Changes to a nanobody against a cyanobacterial response regulatory domain

The target is a response regulatory domain-containing protein from Cyanobacteriota.

Target sequence: MRKILVIEDESLIRDNLLELLEIEGFDAIGADNGQAGVEIAKEFHPDVILCDVMMPKLDGYGVLEALRQEPSTADTKFVFLTASADQINLMKIRGLGIDHILKPFNVDKFLTLLEHQNS

Starting nanobody, numbered sequentially rather than by an antibody scheme: EVQLLESGGGEVQPGGSLRLSCAASGFTFSIGLMSWYRQAPGKQREWVSTITSGGSPNYAESVKGRFTISRDNAKNTLYLQMSSLRAEDTAVYYCAAFQLIGRGKAGYISSGGKYWGQGTLVTVKP

In silico complex, binder last:
């Protein structure tokens, strides 16, 4: 069973995403802030991390940086969750070569993204 | 008050086996992840193994194939079955738990939701 870590500070968004992932058969847990997300990734060893870009204190870019510095999580698949209107973040994400999914979350796009991981 | 109490440590010969237990109490929400760490004399604490509430284990490379983590959710008890023990396994072993907040089986972990036990000593004699 694939393990998904969801890092998202907004409770309604986080809870809905976790429910959708559970319905699809994933082993999903959440973190309600960037620092908790980094801590859990090292122990949970998720196959994919879904992480909001805009969070207080440690944002999605900070989470990515922290995970890439740790050997155990440096190669973990990382996908940003971002708002459709955030053009500056979209340009930055493309420059980093990191996949993203626009909010509101579309599970079919996520499943398609996972299929491309194998190629 | 949240408590994690390890037991089962002791002295064992090389190649021997030992089973550690960690009893968890006082949690208001379910326990999402339970883990074992260890700290050898003069070294930093290192991660050994973690198991999810659904029973999905993960192991440090140094213990794969020799240690088996398990949990009994009804008793809120974590176990570590150690076999083929060697001198380098000598350490104080610590239980840790992450409280899972939320509705149903899917939930989240917040900063400050990690708890530690006092440790139990495992000595592998020459």
């Amino acid at each position: 069973m694939r393990k998904i870590l969801v890092i998202e500070d907004e409770s309604l968004i986080r809870d809905n995403l976790l429910e959708l992932l559970e319905i699809e058969g994933f082993d999903a847990i959440g973190a309600d802030n960037g620092q908790a997300g980094v801590e859990i990734a090292k122990e949970f060893h998720p196959d994919v991390i879904l992480c909001d870009v805009m969070m207080p204190k440690l944002d999605g870019y900070g989470v990515l940086e922290a995970l890439r510095q740790e050997p155990s999580t440096a190669d973990t698949k990382f996908v940003f969750l971002t708002a459709s209107a955030d053009q500056i973040n979209l340009m930055k994400i493309r420059g980093l070569g990191i996949d993203h999914i626009l909010k509101p979350f579309n599970v079919d796009k996520f499943l398609t993204l996972l299929e491309h991981q194998n190629s | 008050e949240v408590q994690l109490l390890e037991s089962g440590g002791g002295e064992v010969q090389p190649g021997g086996s030992l089973r550690l237990s960690c009893a968890a109490s006082g949690f208001t929400f379910s326990i999402g992840l339970m883990s074992w760490y260890r700290q050898a004399p003069g070294k930093q604490r290192e991660w050994v193994s973690t198991i999810t509430s659904g029973g999905s284990p993960n192991y440090a490379e140094s213990v794969k194939g020799r240690f088996t983590i398990s949990r009994d959710n009804a008793k809120n008890t974590l176990y570590l079955q150690m076999s083929s023990l060697r001198a380098e396994d000598t350490a104080v072993y610590y239980c840790a738990a992450f409280q899972l907040i939320g509705r149903g089986k899917a939930g989240y972990i917040s900063s400050g939701g990690k708890y530690w036990g006092q440790g139990t000593l495992v000595t592998v004699k020459p």

All structures and outcomes here are computed, so positive and negative describe predicted interfaces, not measured affinities.

The first variant makes three changes in the nanobody's CDR3, A106G, G107T and I109Q, and the predicted effect is negative. In the starting design, A106 rests on target L18, G107 pairs its backbone with target G30, and I109 bonds to the backbone of target G30 and D32 while covering I29 and I40. The variant cannot be placed reliably. Lost hydrophobic contact may contribute, but no change can be singled out, and the starting design stays.

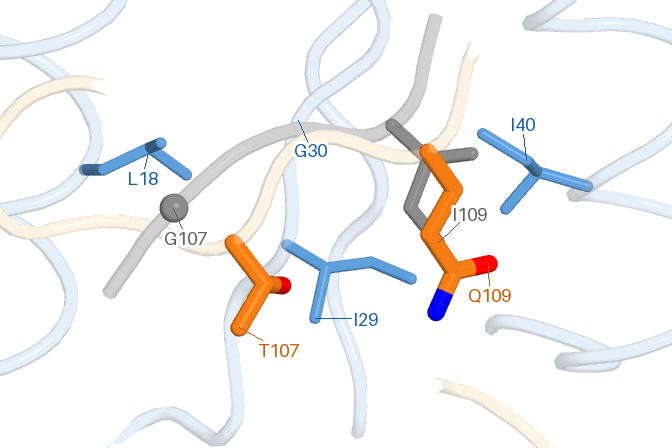
I109Q and G107T, with old side chains in gray, new ones in orange, and target L18, I29, G30 and I40 in blue. In every panel, a dashed line is a polar contact in that particular model; the description keeps to bonds found in a majority of the models.

Combining T52E in CDR2 with K105R and A106G in CDR3 has a positive predicted effect. E52 keeps threonine's contact with target F44 and adds a salt bridge to target K3, albeit near the like-charged D27. R105 and G106 only graze target E22, giving up the earlier packing on E22 and L18, and binder L33 leaves target I29. The salt bridge is a plausible but unisolated source of the gain. All three changes carry forward.

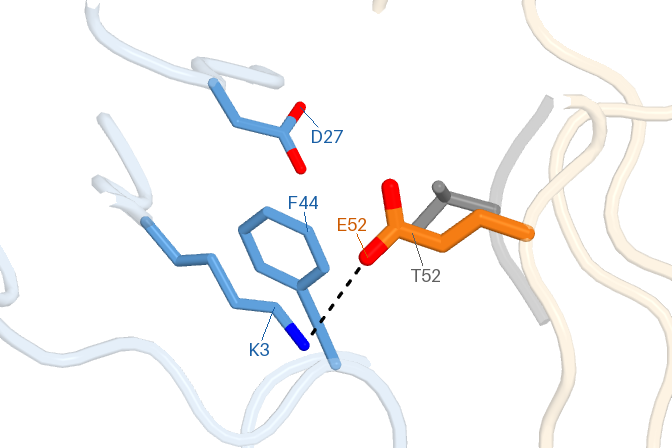
T52E beside target K3, D27 and F44.

With N58Y and G107M added, the predicted effect is strongly negative. In the best design so far, N58 in CDR2 lies against target H45, and G107 bonds to the backbone of target G30. Both replacements add bulk and might crowd those sites, but the model is too uncertain to show new contacts.

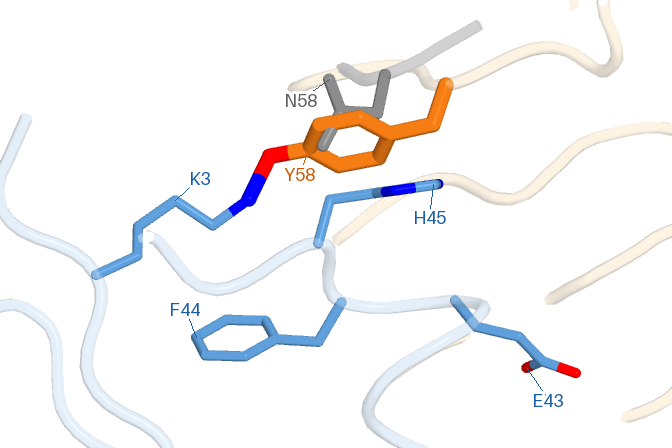
N58Y among target K3, E43, F44 and H45.

The next variant carries L33Y, Y108S and I109K, for a strongly negative predicted effect. Binder L33, in CDR1, normally covers target I40 and F44, I109 also meets I40, and Y108 spreads over target R14, G30 and D32. No dependable binding mode remains. A charge beside a hydrophobic patch, a lost aromatic ring and a bulkier CDR1 residue could each be costly.

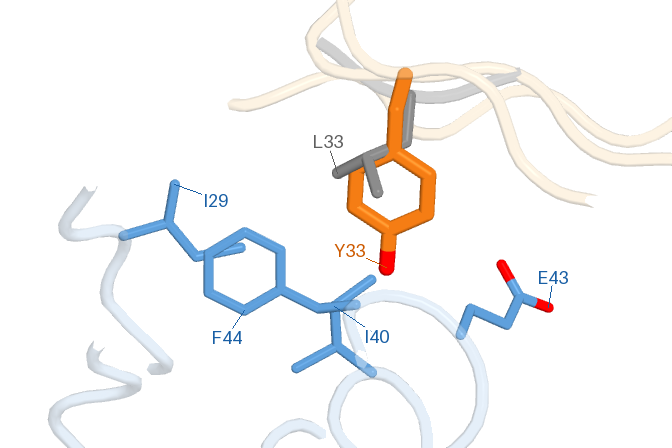
L33Y, overlaid on the earlier design's pose, with target I29, I40, E43 and F44.

For I109L with S111W, the predicted effect is strongly negative. Leucine keeps the hydrophobic character of I109 next to target I40 but branches differently, while tryptophan replaces a small serine that hydrogen-bonds to target N33. The variant has no trustworthy placement, so a poor steric fit along this part of CDR3 is only an inference.

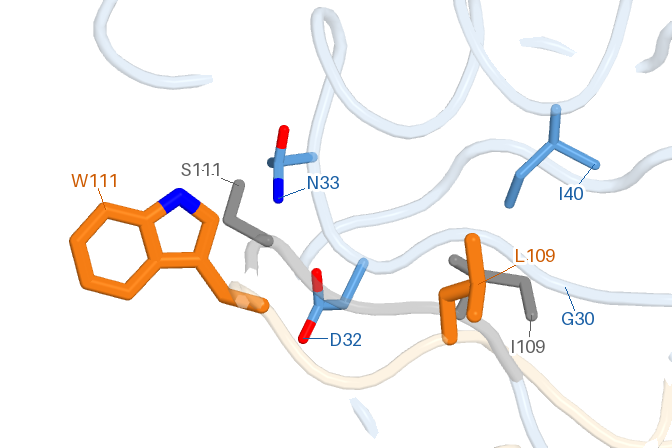
I109L and S111W near target G30, D32, N33 and I40.

Changing S35E, E52G and R103H together produces a large negative predicted effect. Each disturbs a polar contact: binder S35 hydrogen-bonds to target E43, E52 pairs with target K3, and R103 pairs with target D15. The new interface is unresolved, but removing both charges and putting a glutamate where it could repel target E43 would reasonably hurt.

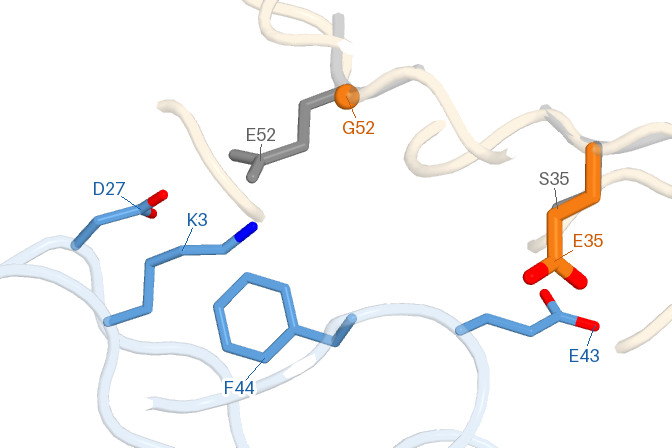
E52G and S35E, overlaid on the earlier design's pose, with target K3, D27, E43 and F44.

Another variant introduces F98Y, Y108V and S110Y, and its predicted effect is sharply negative. Beforehand, binder F98 sits on target E39, I40 and E43, Y108 covers target R14, G30 and D32, and S110 hydrogen-bonds to D32. Redistributing aromatic bulk may spoil the loop's fit, though there is no reliable complex in which to check.

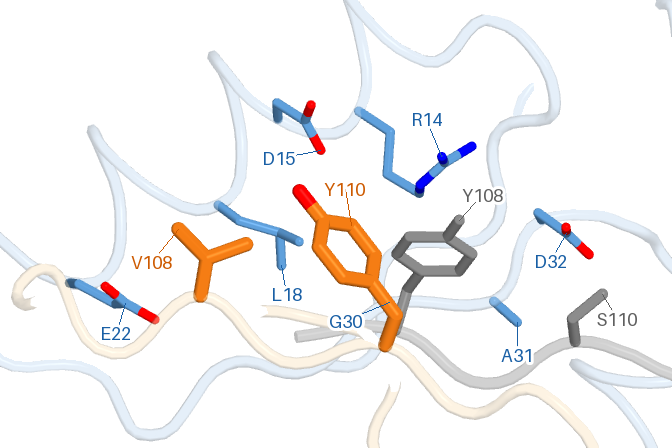
Y108V and S110Y, overlaid on the earlier design's pose, with target residues including R14, L18, G30 and D32.

The pair E52W and S111D has a roughly neutral predicted effect. W52 gives up the salt bridge to target K3, but removes the like-charge pairing with target D27 and lies against both D27 and F44. D111 preserves the hydrogen bond to target N33, and binder R105 gains a salt bridge to D27. Gains and losses appear to cancel, and neither change is kept.

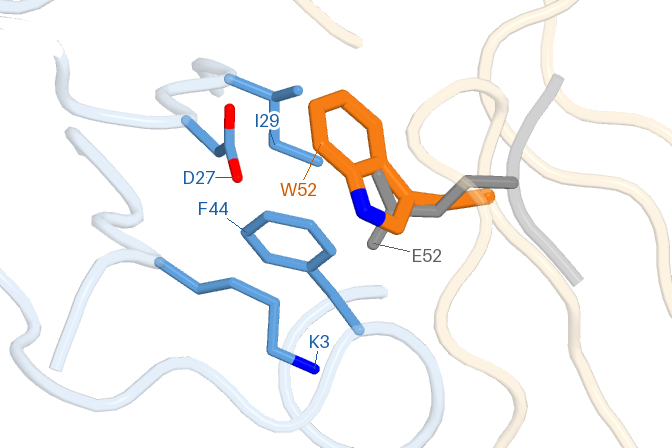
E52W with target K3, D27, I29 and F44.

When E52D is paired with G106P, the predicted effect is negative. Aspartate keeps the charge but may be too short to reach target K3 well. Proline restricts the backbone where glycine only brushes target E22. Either could matter, and the uncertain model does not distinguish them.

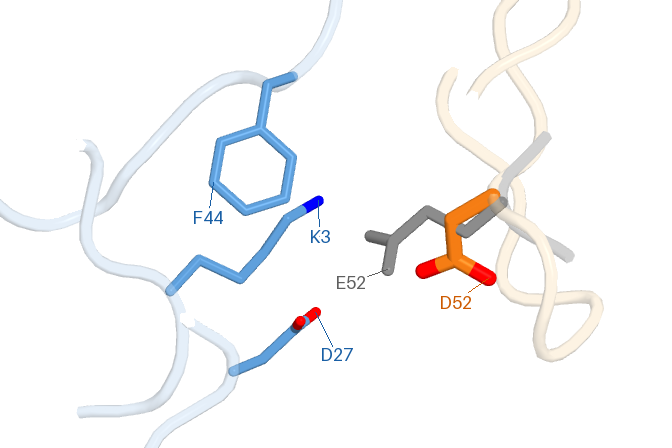
E52D, overlaid on the earlier design's pose, beside target K3, D27 and F44.

On its own, G107E has a strongly negative predicted effect. The glycine makes a backbone hydrogen bond to target G30, and with glutamate the nanobody finds no convincing position. A long acidic side chain may be hard to accommodate on a target face already rich in acids.

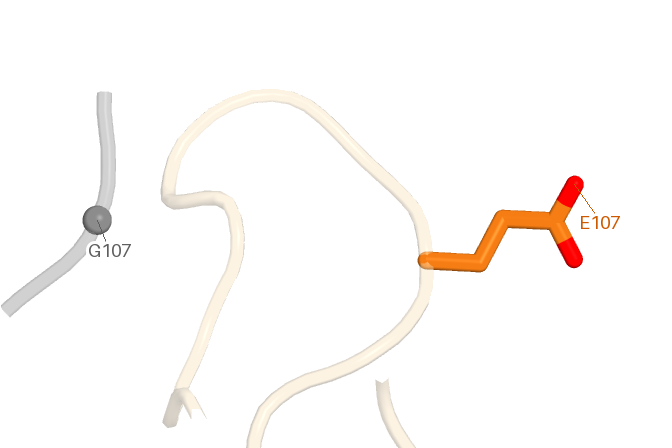
G107E, overlaid on the earlier design's pose, with no target residue close enough to draw.

For G107M alone, the predicted effect is negative, though less severe. The backbone pairing with target G30 again gives way to an uncertain interface. Since methionine is neutral, charge cannot be the whole explanation, and side-chain length or the loss of glycine's flexibility may also count.

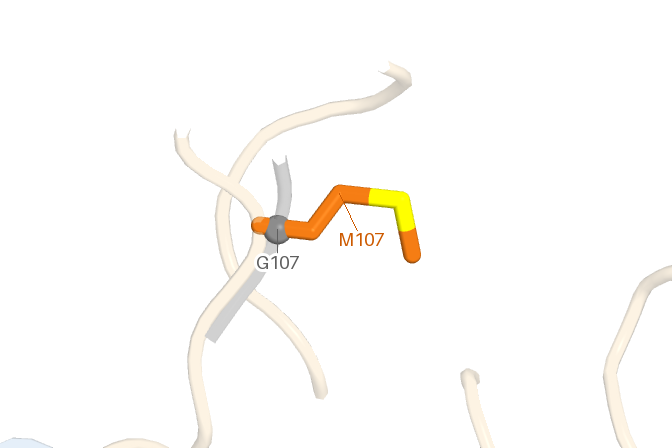
G107M, with no target residue close enough to draw.

Next come I101T, G107T and S110V, whose joint predicted effect is positive. The CDR3 contacts shift by one residue. Y108 takes over the backbone bond to target G30 from position 107, and T107 rests on target L18. V110, whose predecessor hydrogen-bonded to target D32, assumes the former role of I109, pairing with the backbone of G30 and D32 and touching target I40. I109 in turn replaces Y108 on target R14, G30 and D32. Position 101 has no steady contact before or after.

Threonine and valine are beta-branched and favor extended backbones, which may suit this new register. G107T also appears in the first variant, so its value may depend on its neighbors. The three changes join the best design so far as a group.

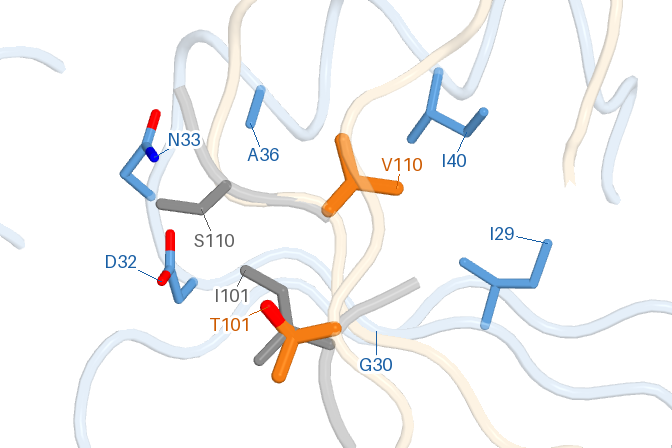
S110V and I101T with target I29, G30, D32, N33, A36 and I40.

On that background, S35Y, I109D and K114N give a strongly negative predicted effect. Target E43 stands to lose both its hydrogen bond from binder S35 and its salt bridge from K114, while aspartate at 109 would bring a negative charge near target D32. These are likely liabilities, but the variant cannot be docked with confidence.

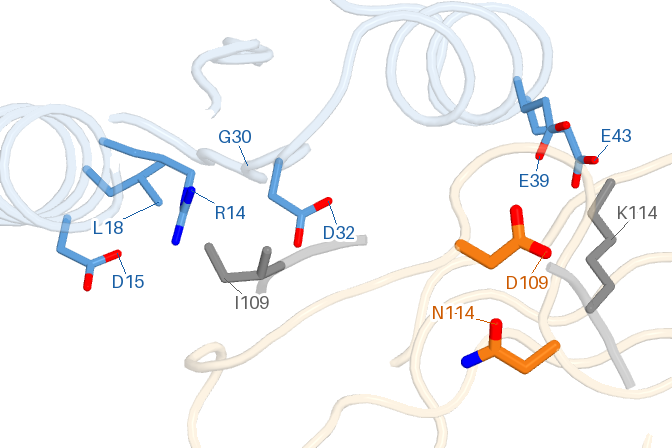
I109D and K114N, overlaid on the earlier design's pose, with target residues including R14, D32, E39 and E43.

The single change Q99E has a positive predicted effect and is carried forward. Neither side chain at this CDR3 position steadily touches the target. Elsewhere, binder V110 gains contact with target A31, F98 loses target E39, and R103 loses its bonds to target D15. These contacts do not explain the gain, which may come indirectly from the loop's shape.

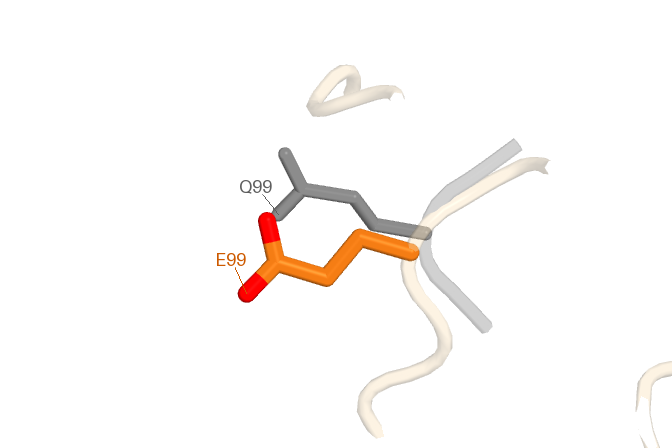
Q99E, with no target residue close enough to draw.

With G102R, I109Q and K114G, the predicted effect is negative, and the nanobody sits differently on the target. Position 109 leaves target R14, L18 and G30 and merely skims A36 and I40. G114 cannot make lysine's salt bridge to target E43, and position 102 remains without a steady contact. Losing that bridge might let the nanobody reorient.

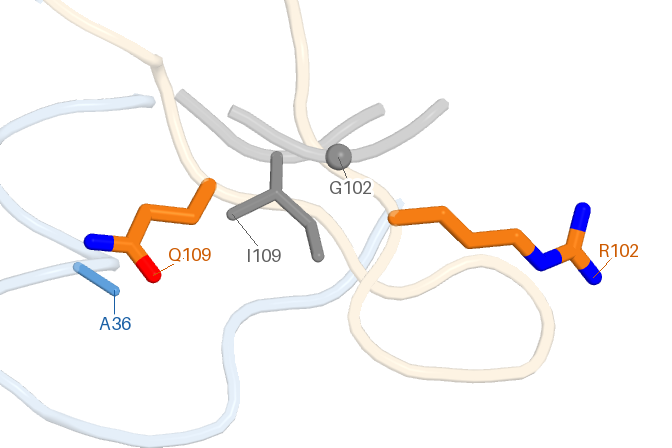
I109Q and G102R, with the old binder overlaid on the new pose and target A36 drawn.

Taken alone, I109Q has a strongly negative predicted effect. Glutamine hydrogen-bonds to target R14 and lies against it, but gives up isoleucine's contacts with target L18 and G30. Binder S111 loses its bonds to target D32 and N33, and T50 its bond to target E43. Binder F98 and R103 regain target E39 and D15, respectively, apparently without making up the difference.

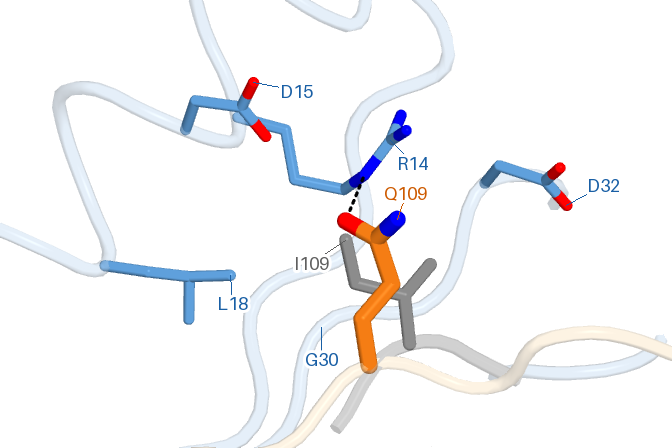
I109Q with target R14, D15, L18, G30 and D32.

For G102R together with I109Q, the predicted effect is positive, and both are kept. Q109 again trades isoleucine's broader packing for a hydrogen bond and contact with target R14. Binder F98 gains target A36 and E39, the R105 backbone bonds to target E22, and E52 is no longer close to target D27. Target E43 loses the packing of binder Y37 and the hydrogen bond from T50.

Only G102R separates this variant from I109Q alone, so arginine makes the difference in this setting. It has no steady target contact, and any influence on loop shape or overall charge is conjecture. The variant that also carries K114G fares worse, which supports keeping the lysine.

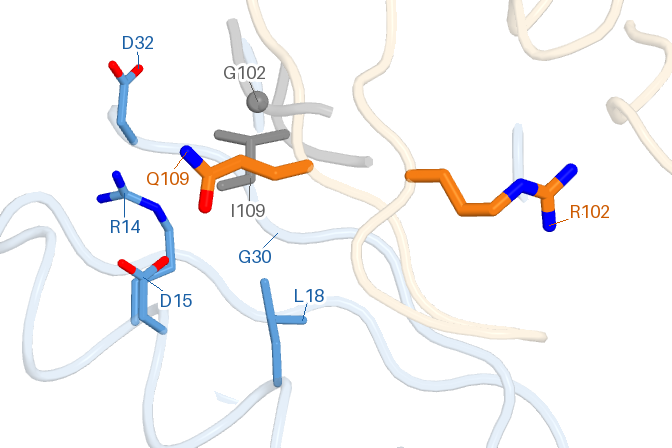
I109Q and G102R with target R14, D15, L18, G30 and D32.

This is the best design overall, with a confidently modelled interface and a large positive predicted effect relative to the start. It carries T52E, Q99E, I101T, G102R, K105R, A106G, G107T, I109Q and S110V.

Final sequence: EVQLLESGGGEVQPGGSLRLSCAASGFTFSIGLMSWYRQAPGKQREWVSTIESGGSPNYAESVKGRFTISRDNAKNTLYLQMSSLRAEDTAVYYCAAFELTRRGRGTYQVSGGKYWGQGTLVTVKP

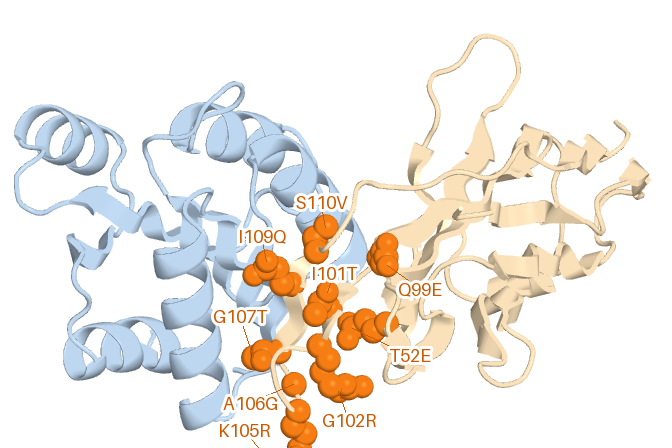
The final complex, with the target in pale blue, the binder in pale orange and side chains that differ from the start as orange spheres.

The predictions favor a binder that lays an extended CDR3 along the target's strand at A28 to G30, here through the backbones of G106, Y108 and V110. Compact, beta-branched residues suit binder positions 107 and 110 in combination, with T107 also bonding to target E22. The other anchor is target E43, held by hydrogen bonds from a small polar S35 and framework Y37 and by the positive charge of K114. Around it, hydrophobic binder residues L33, F98 and L100 cover the target's I29 and I40 patch, while W47 and N58 meet target H45. Binder E52 and R103 complement the charges of target K3 and D15, although tryptophan at 52 is tolerated alongside S111D.

The predictions disfavor long side chains at binder position 107, along with combinations that add bulk at 33, 35, 58, 110 or 111 or remove the charge at 114. At 109 they favor isoleucine, or glutamine when R102 accompanies it, so CDR3 changes are best judged together, including those that make no steady contact with the target.